Varying a minibinder against a DUF1795 protein

The target was a DUF1795 domain-containing protein from Enterobacteriaceae. Its binding site spanned a set of beta strands, a neighboring helix and nearby loops, mixing hydrophobic patches with polar side chains and several lysines.

Target sequence: MNYITHEGTLTLPGCDGFVDETVNILKLPQHQASLVISRARLSEGLLPDVYLSRQIAKLKKDTRHFLSSEPVPVMLGDIPALELSCSFEKQNVKIYQQLLCTQQTPALLVLSFTRLAPLDEAATQWWQQVKASFASRQA

Starting 64-residue minibinder: GPPPTRDDYIFMLQMQVAPEPSSESTRELVREGIRLLAAGATKEEFKRRTDELFRRALERARRQ

The two are predicted to dock like this:
């Protein structure tokens, strides 16, 4: 079978499948931001709102001055998703995050867009463009 | 105590690595998180060590 990376493709001879435990970490200095892309593998009942509630509970426990929006429906390209915005302090650093989790996928794709400053108009427009750009890979 | 999970590692990436401005401090946190998972650390040891590295990264940033 083939495994595709950003740099290219590997052939995995004799493999019938794999579990992808990859996490992508992108530093975006021109936007004073980071993007973390991960995969959540909750077994039965893989519900994005449950995932987001658990993440919120962990953030509240580990941070100060935690604030969060309610999750709202959005699109990641053509894929339905839930997104919330939050802010919090960790060791006196103020952090602003957009957490996005896909719906209706075999595994939850999770995007965490993080800044040390609030989303201004430019950052909001940039983030919207990033979300709109997502295109599912077809067989 | 119980060991850290993959979710604990991902949470550390989201909370501590993502806001880190320095590539050096980012790589340090990522490498230490992986080491602690492989070494069979407890959740408490994982949190303590990653919090300490985040604190040190913040101190380095202030001195620049």
């Amino acid at each position: 079978m083939n495994y595709i990376t950003h740099e290219g493709t590997l052939t995995l001879p004799g493999c019938d499948g794999f579990v992808d435990e990859t996490v992508n970490i992108l530093k975006l200095p021109q936007h004073q931001a980071s993007l973390v892309i991960s995969r959540a593998r909750l077994s039965e009942g893989l519900l994005p709102d449950v995932y987001l509630s658990r993440q919120i509970a962990k953030l509240k426990k580990d941070t100060r001055h935690f604030l969060s929006s309610e999750p709202v429906p959005v699109m990641l390209g053509d894929i339905p998703a839930l997104e919330l915005s939050c802010s919090f302090e960790k060791q006196n650093v103020k952090i602003y995050q957009q957490l996005l989790c896909t719906q209706q996928t075999p595994a939850l794709l999770v995007l965490s867009f993080t800044r040390l400053a609030p989303l201004d108009e430019a950052a909001t427009q940039w983030w919207q463009q990033v979300k709109a750009s997502f295109a599912s890979r077809q067989a | 105590g119980p060991p850290p999970t993959r979710d604990d590692y991902i949470f550390m990436l989201q909370m501590q690595v993502a806001p880190e401005p320095s590539s050096e401090s980012t790589r340090e946190l990522v490498r230490e998180g992986i080491r602690l998972l492989a070494a069979g650390a407890t959740k408490e040891e994982f949190k303590r060590r990653t919090d300490e590295l985040f604190r040190r990264a913040l101190e380095r940033a202030r001195r620049q």

All structures and binding effects here were computed, and none was tested by experiment.

The binder met the site with its first helix, the following loop, one residue of helix 2 and a face of helix 3. Each candidate was compared with the parent sequence, meaning the best design up to that point, and its mutations were kept only if it came out ahead.

T26W, in helix 2, made the binder less likely to bind, by the model. The threonine had rested against target K27 and hydrogen-bonded to it. With tryptophan, the binder could not be placed reliably, perhaps because the ring was too bulky for this spot.

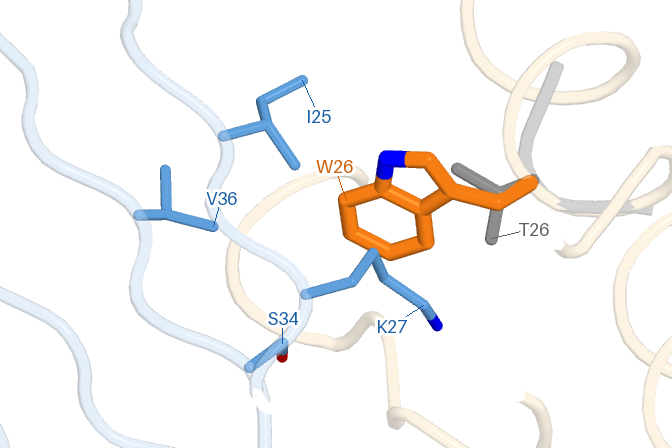
T26W near target I25, K27, S34 and V36, with the old side chain in gray, the new one in orange and target residues in blue. In every panel, a dashed line is a polar contact in that particular model; the discussion ignores those that don't recur across predictions.

Q14H with D51K left the prediction about level. In helix 1, histidine traded a hydrogen bond to target Q55 for bonds to S38 and S112. In helix 3, the charge reversal removed a salt bridge to target K90. Gains and losses may have canceled.

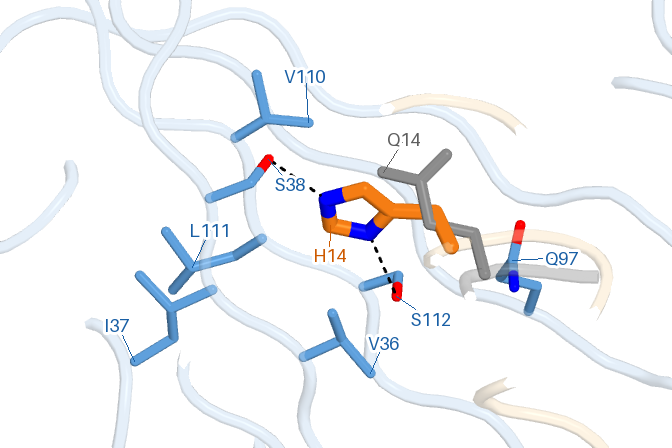
Q14H among target V36, S38, Q97, V110 and S112.

F11M, in helix 1, came out ahead in the prediction and entered the parent sequence. Methionine still lay against target K58 and L59 but no longer reached D62. Binder D8 gained a salt bridge to target K58, and binder Q14 shifted its contacts toward the strands, so the benefit may have been indirect.

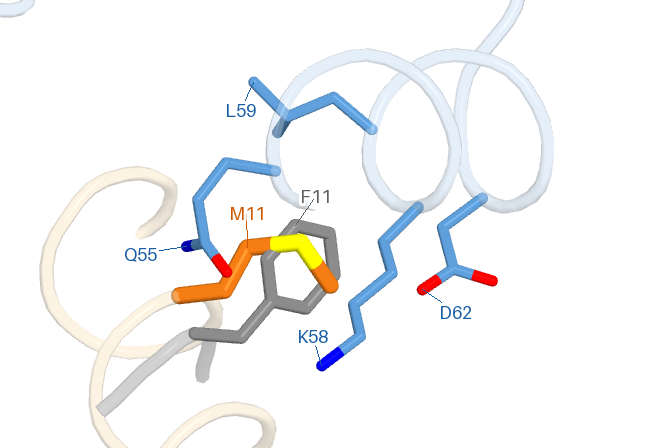
F11M beside target Q55, K58, L59 and D62.

Shortening the same side chain with M11A made little predicted difference. Alanine touched target K58 but lost L59, while binder Q14 regained its hydrogen bond to target Q55. A large side chain seemed unnecessary at position 11.

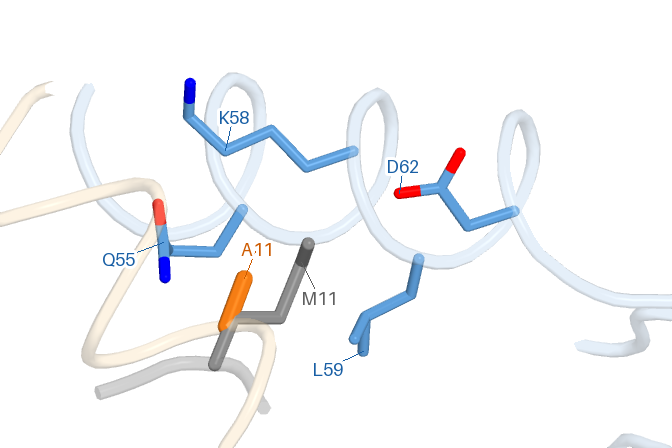
M11A beside target Q55, K58, L59 and D62.

D8Q, also in helix 1, was predicted to destabilize the complex severely. Neutral glutamine could not replace the aspartate's salt bridge to target K58, and no reliable binding arrangement emerged. The negative charge probably mattered in this parent sequence.

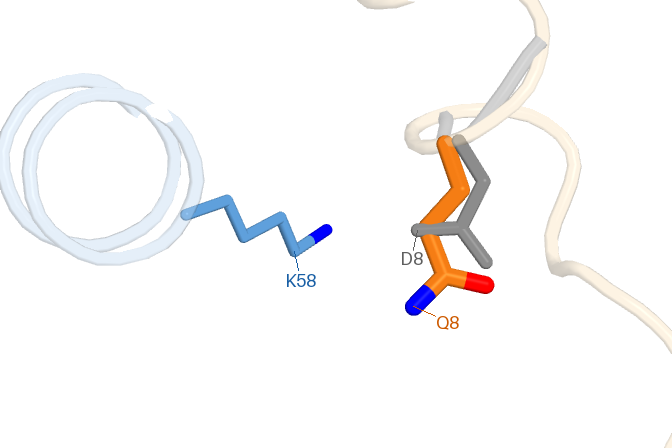
D8Q next to target K58.

The candidate combining M11A, M15Q and Q16H fell far behind in the prediction. Binder M15 had nestled against target L59, F88 and K90; glutamine kept L59 and hydrogen-bonded to K90 but lost F88. Binder H16 touched target K90 as its predecessor had. Since M11A alone had been neutral, the cost probably came from the other mutations or the combination.

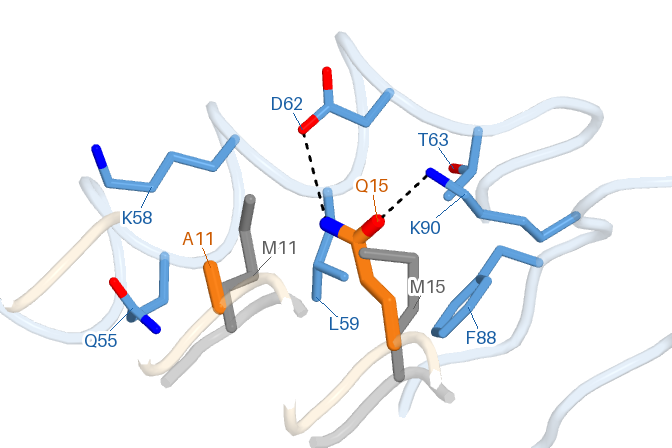
M15Q and M11A with target K58, L59, F88 and K90.

Together, M11F and A18I were predicted to stabilize the complex, and both were carried forward. In the binder's loop, alanine had touched target A33, S34 and T114. Isoleucine instead reached the hydrophobic I95 and L116, and its backbone hydrogen-bonded to target K27. The restored phenylalanine kept target K58 and L59, though binder D8 lost its salt bridge. Better hydrophobic contact in the loop was a plausible cause, but A18I was not tried alone.

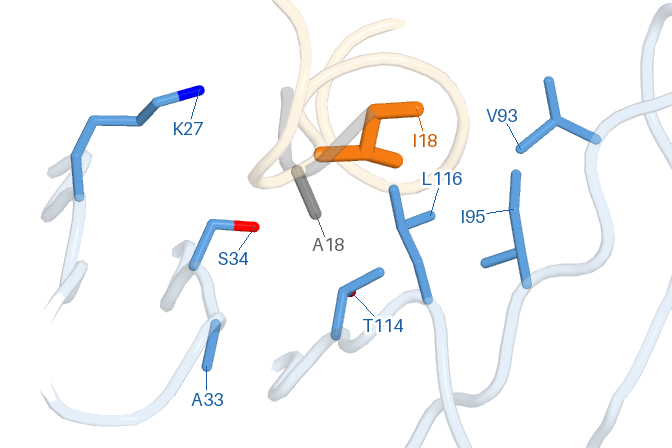
A18I among target K27, A33, S34, I95, T114 and L116.

P21L made binding more likely, by the model, and joined the parent sequence. Both proline and leucine formed a backbone hydrogen bond from this loop position to target K27, and a few helix 1 contacts disappeared. The contacts did not explain the gain.

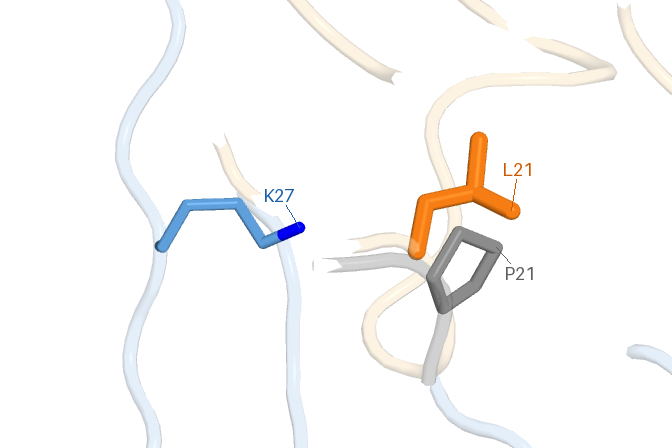
P21L next to target K27.

With Q14S, T26S and F54Y, the binder came out far behind in the prediction. Serine at position 14 lost glutamine's hydrogen bonds to target Y51 and Q55, presumably because it was too short. Binder S26 gained a hydrogen bond to target K27, and binder Y54 kept phenylalanine's contacts with target K90 and Q91. Q14S looked the likeliest cause, although its effect was not isolated.

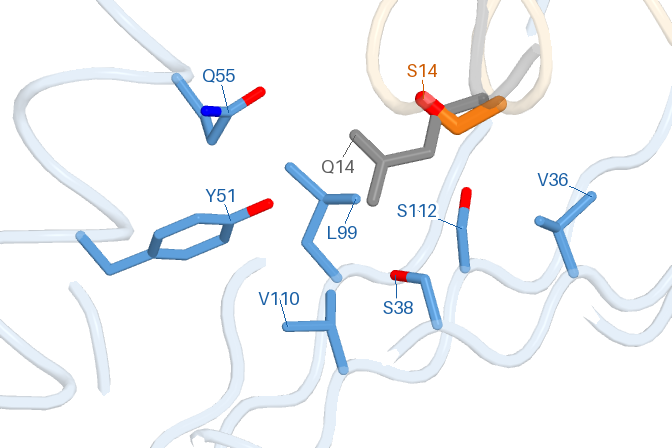
Q14S among target V36, S38, Y51, Q55 and S112.

Pairing F11V with E20P left the predicted stability essentially unchanged. Valine stayed against target K58 and L59 while exchanging D62 for Q55, and the salt bridge from binder D8 returned. In the loop, proline touched target L116 just as glutamate had, suggesting that this contact needed no charge.

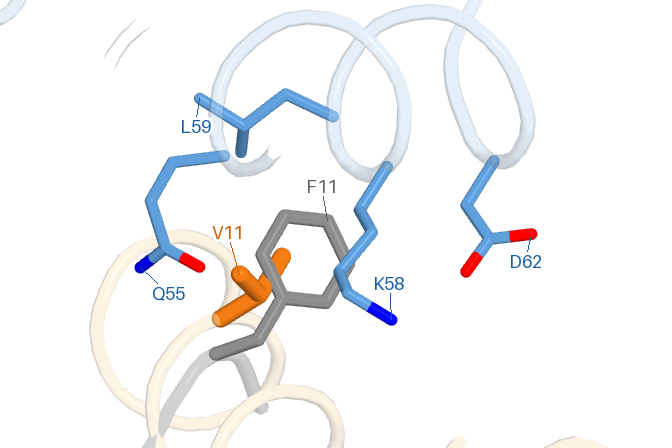
F11V beside target Q55, K58, L59 and D62.

M15Q alone made the binder far less likely to bind, by the model. Methionine had joined the end of helix 1 to target L59, F88 and K90, and the variant gave no dependable complex to inspect. Putting a polar amide against that largely hydrophobic patch may have been costly, at least in this parent sequence.

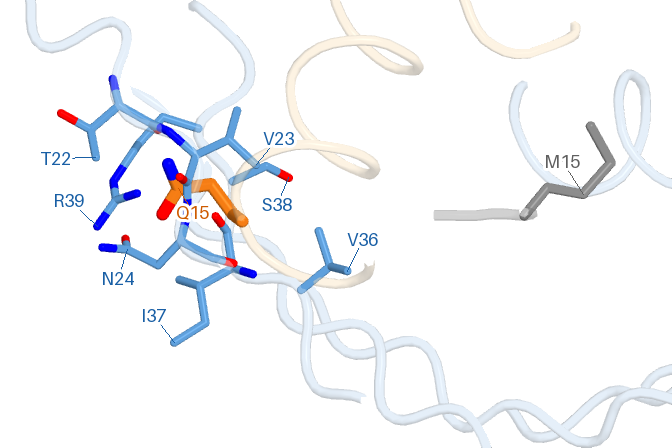
The M15Q variant overlaid on the earlier design's pose, with target V23, N24, V36, S38 and R39.

Combining M15Q with T26I and I34E put the candidate ahead in the prediction, and it became the parent sequence. Binder Q15 touched target L59 and hydrogen-bonded to K90. In helix 2, threonine had by now only grazed target I25, whereas isoleucine lay against both I25 and K27, a reasonable match for a nonpolar side chain. Binder position 34 made no lasting target contact before or after. Given the result for M15Q alone, one or both helix 2 mutations apparently offset its cost or changed how it fitted.

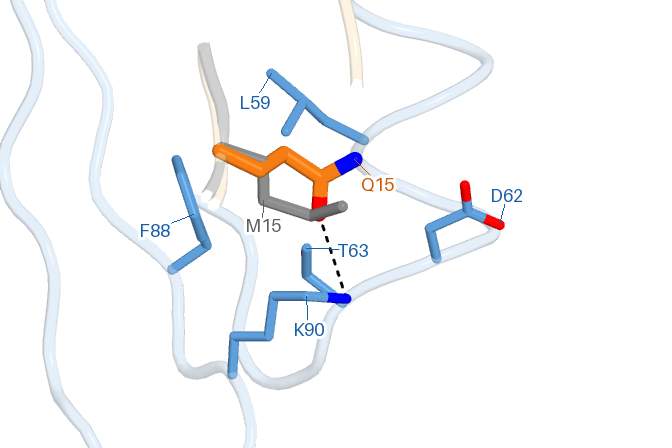
M15Q among target L59, D62, T63, F88 and K90.

Q14L, L21I and R55V were jointly predicted to destabilize the complex. Leucine at position 14 touched target V36 but had no polar group to bond with Y51 and Q55. Binder I21 kept the backbone bond to target K27, while binder V55 touched target Q91 without the earlier backbone bond. The lost hydrogen bonds may explain the decline, though no single mutation could be blamed.

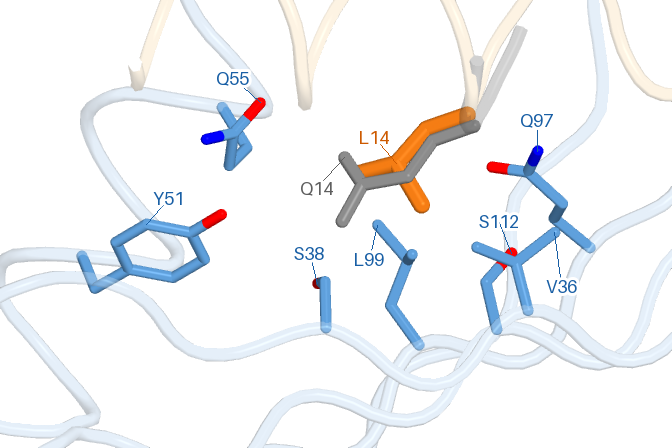
Q14L among target V36, Y51, Q55, Q97 and S112.

On its own, F11V came out about even with the parent sequence in the prediction. Valine held on to target K58 and L59 and gave up D62. Binder D8 recovered its salt bridge as binder Q14 lost its bonds to target Y51 and Q55, possibly a balanced exchange.

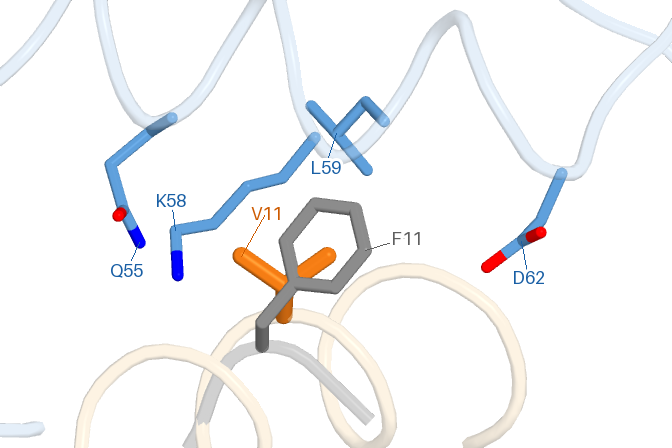
F11V with target Q55, K58, L59 and D62.

The loop mutations P19S and S22Q lowered the modeled likelihood of binding. Proline had contacted target Q32, A33, T114, R115 and L116, of which serine retained only Q32 and A33. Binder position 22 merely brushed target K27 either way, so losing the proline's packing and rigidity seemed the more likely explanation.

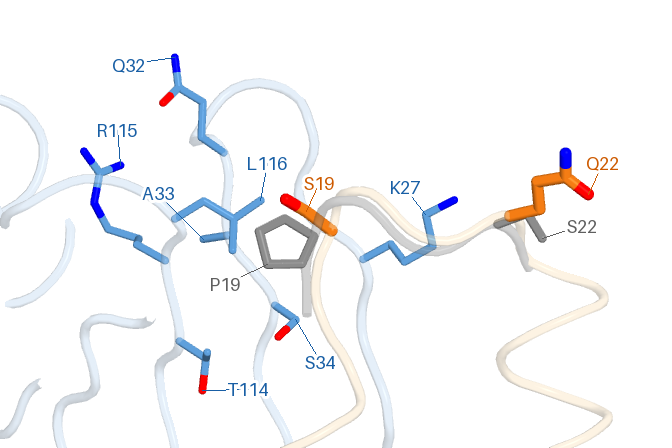
P19S and S22Q near target K27, Q32, A33, T114, R115 and L116.

I18V was about as likely to bind as the parent sequence, by the model, and was not kept. Valine preserved isoleucine's contacts with target I95 and L116, suggesting that either branched hydrophobic residue suited this patch.

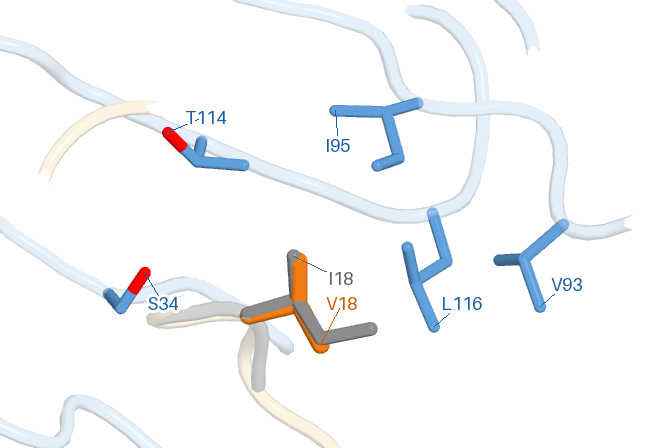
I18V among target S34, V93, I95, T114 and L116.

The best design overall carried M15Q, A18I, P21L, T26I and I34E, with position 11 back at phenylalanine. It came out far ahead of the start in the prediction, and its interface was modeled with confidence.

Final sequence: GPPPTRDDYIFMLQQQVIPELSSESIRELVREGERLLAAGATKEEFKRRTDELFRRALERARRQ

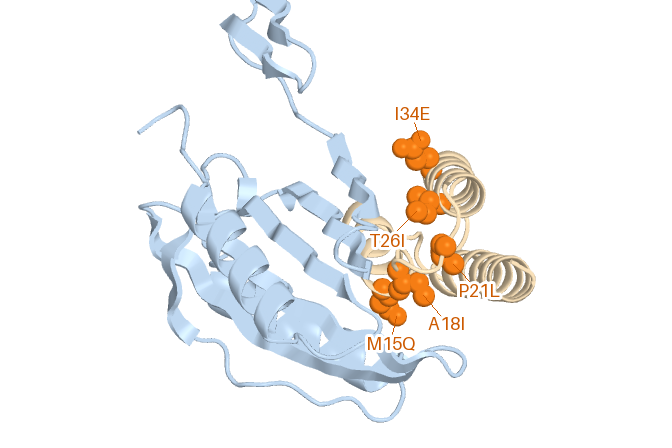
The whole final complex, with the target in pale blue, the binder in pale orange and side chains that differ from the start as orange spheres.

For this target, the predictions favored a binder with nonpolar contacts along its loop and helix 2: isoleucine or valine at 18 against target I95 and L116, proline at 19 against target Q32, A33 and T114 through L116, and isoleucine at 26 against target I25 and K27. Leucine was preferred to proline at binder position 21. In helix 1, they favored a polar side chain at 14 long enough to form hydrogen bonds, and aspartate at 8 near target K58, even though that salt bridge came and went. Binder position 11 accepted nonpolar residues of several sizes. The best design also retained salt bridges from binder R6 to target E21 and from binder D51 to target K90.

The predictions argued against tryptophan at binder position 26, glutamine at 8, and glutamine at 15 without the accompanying helix 2 mutations. Serine or leucine at 14 and serine at 19 also looked best avoided, although that evidence came only from combined mutations.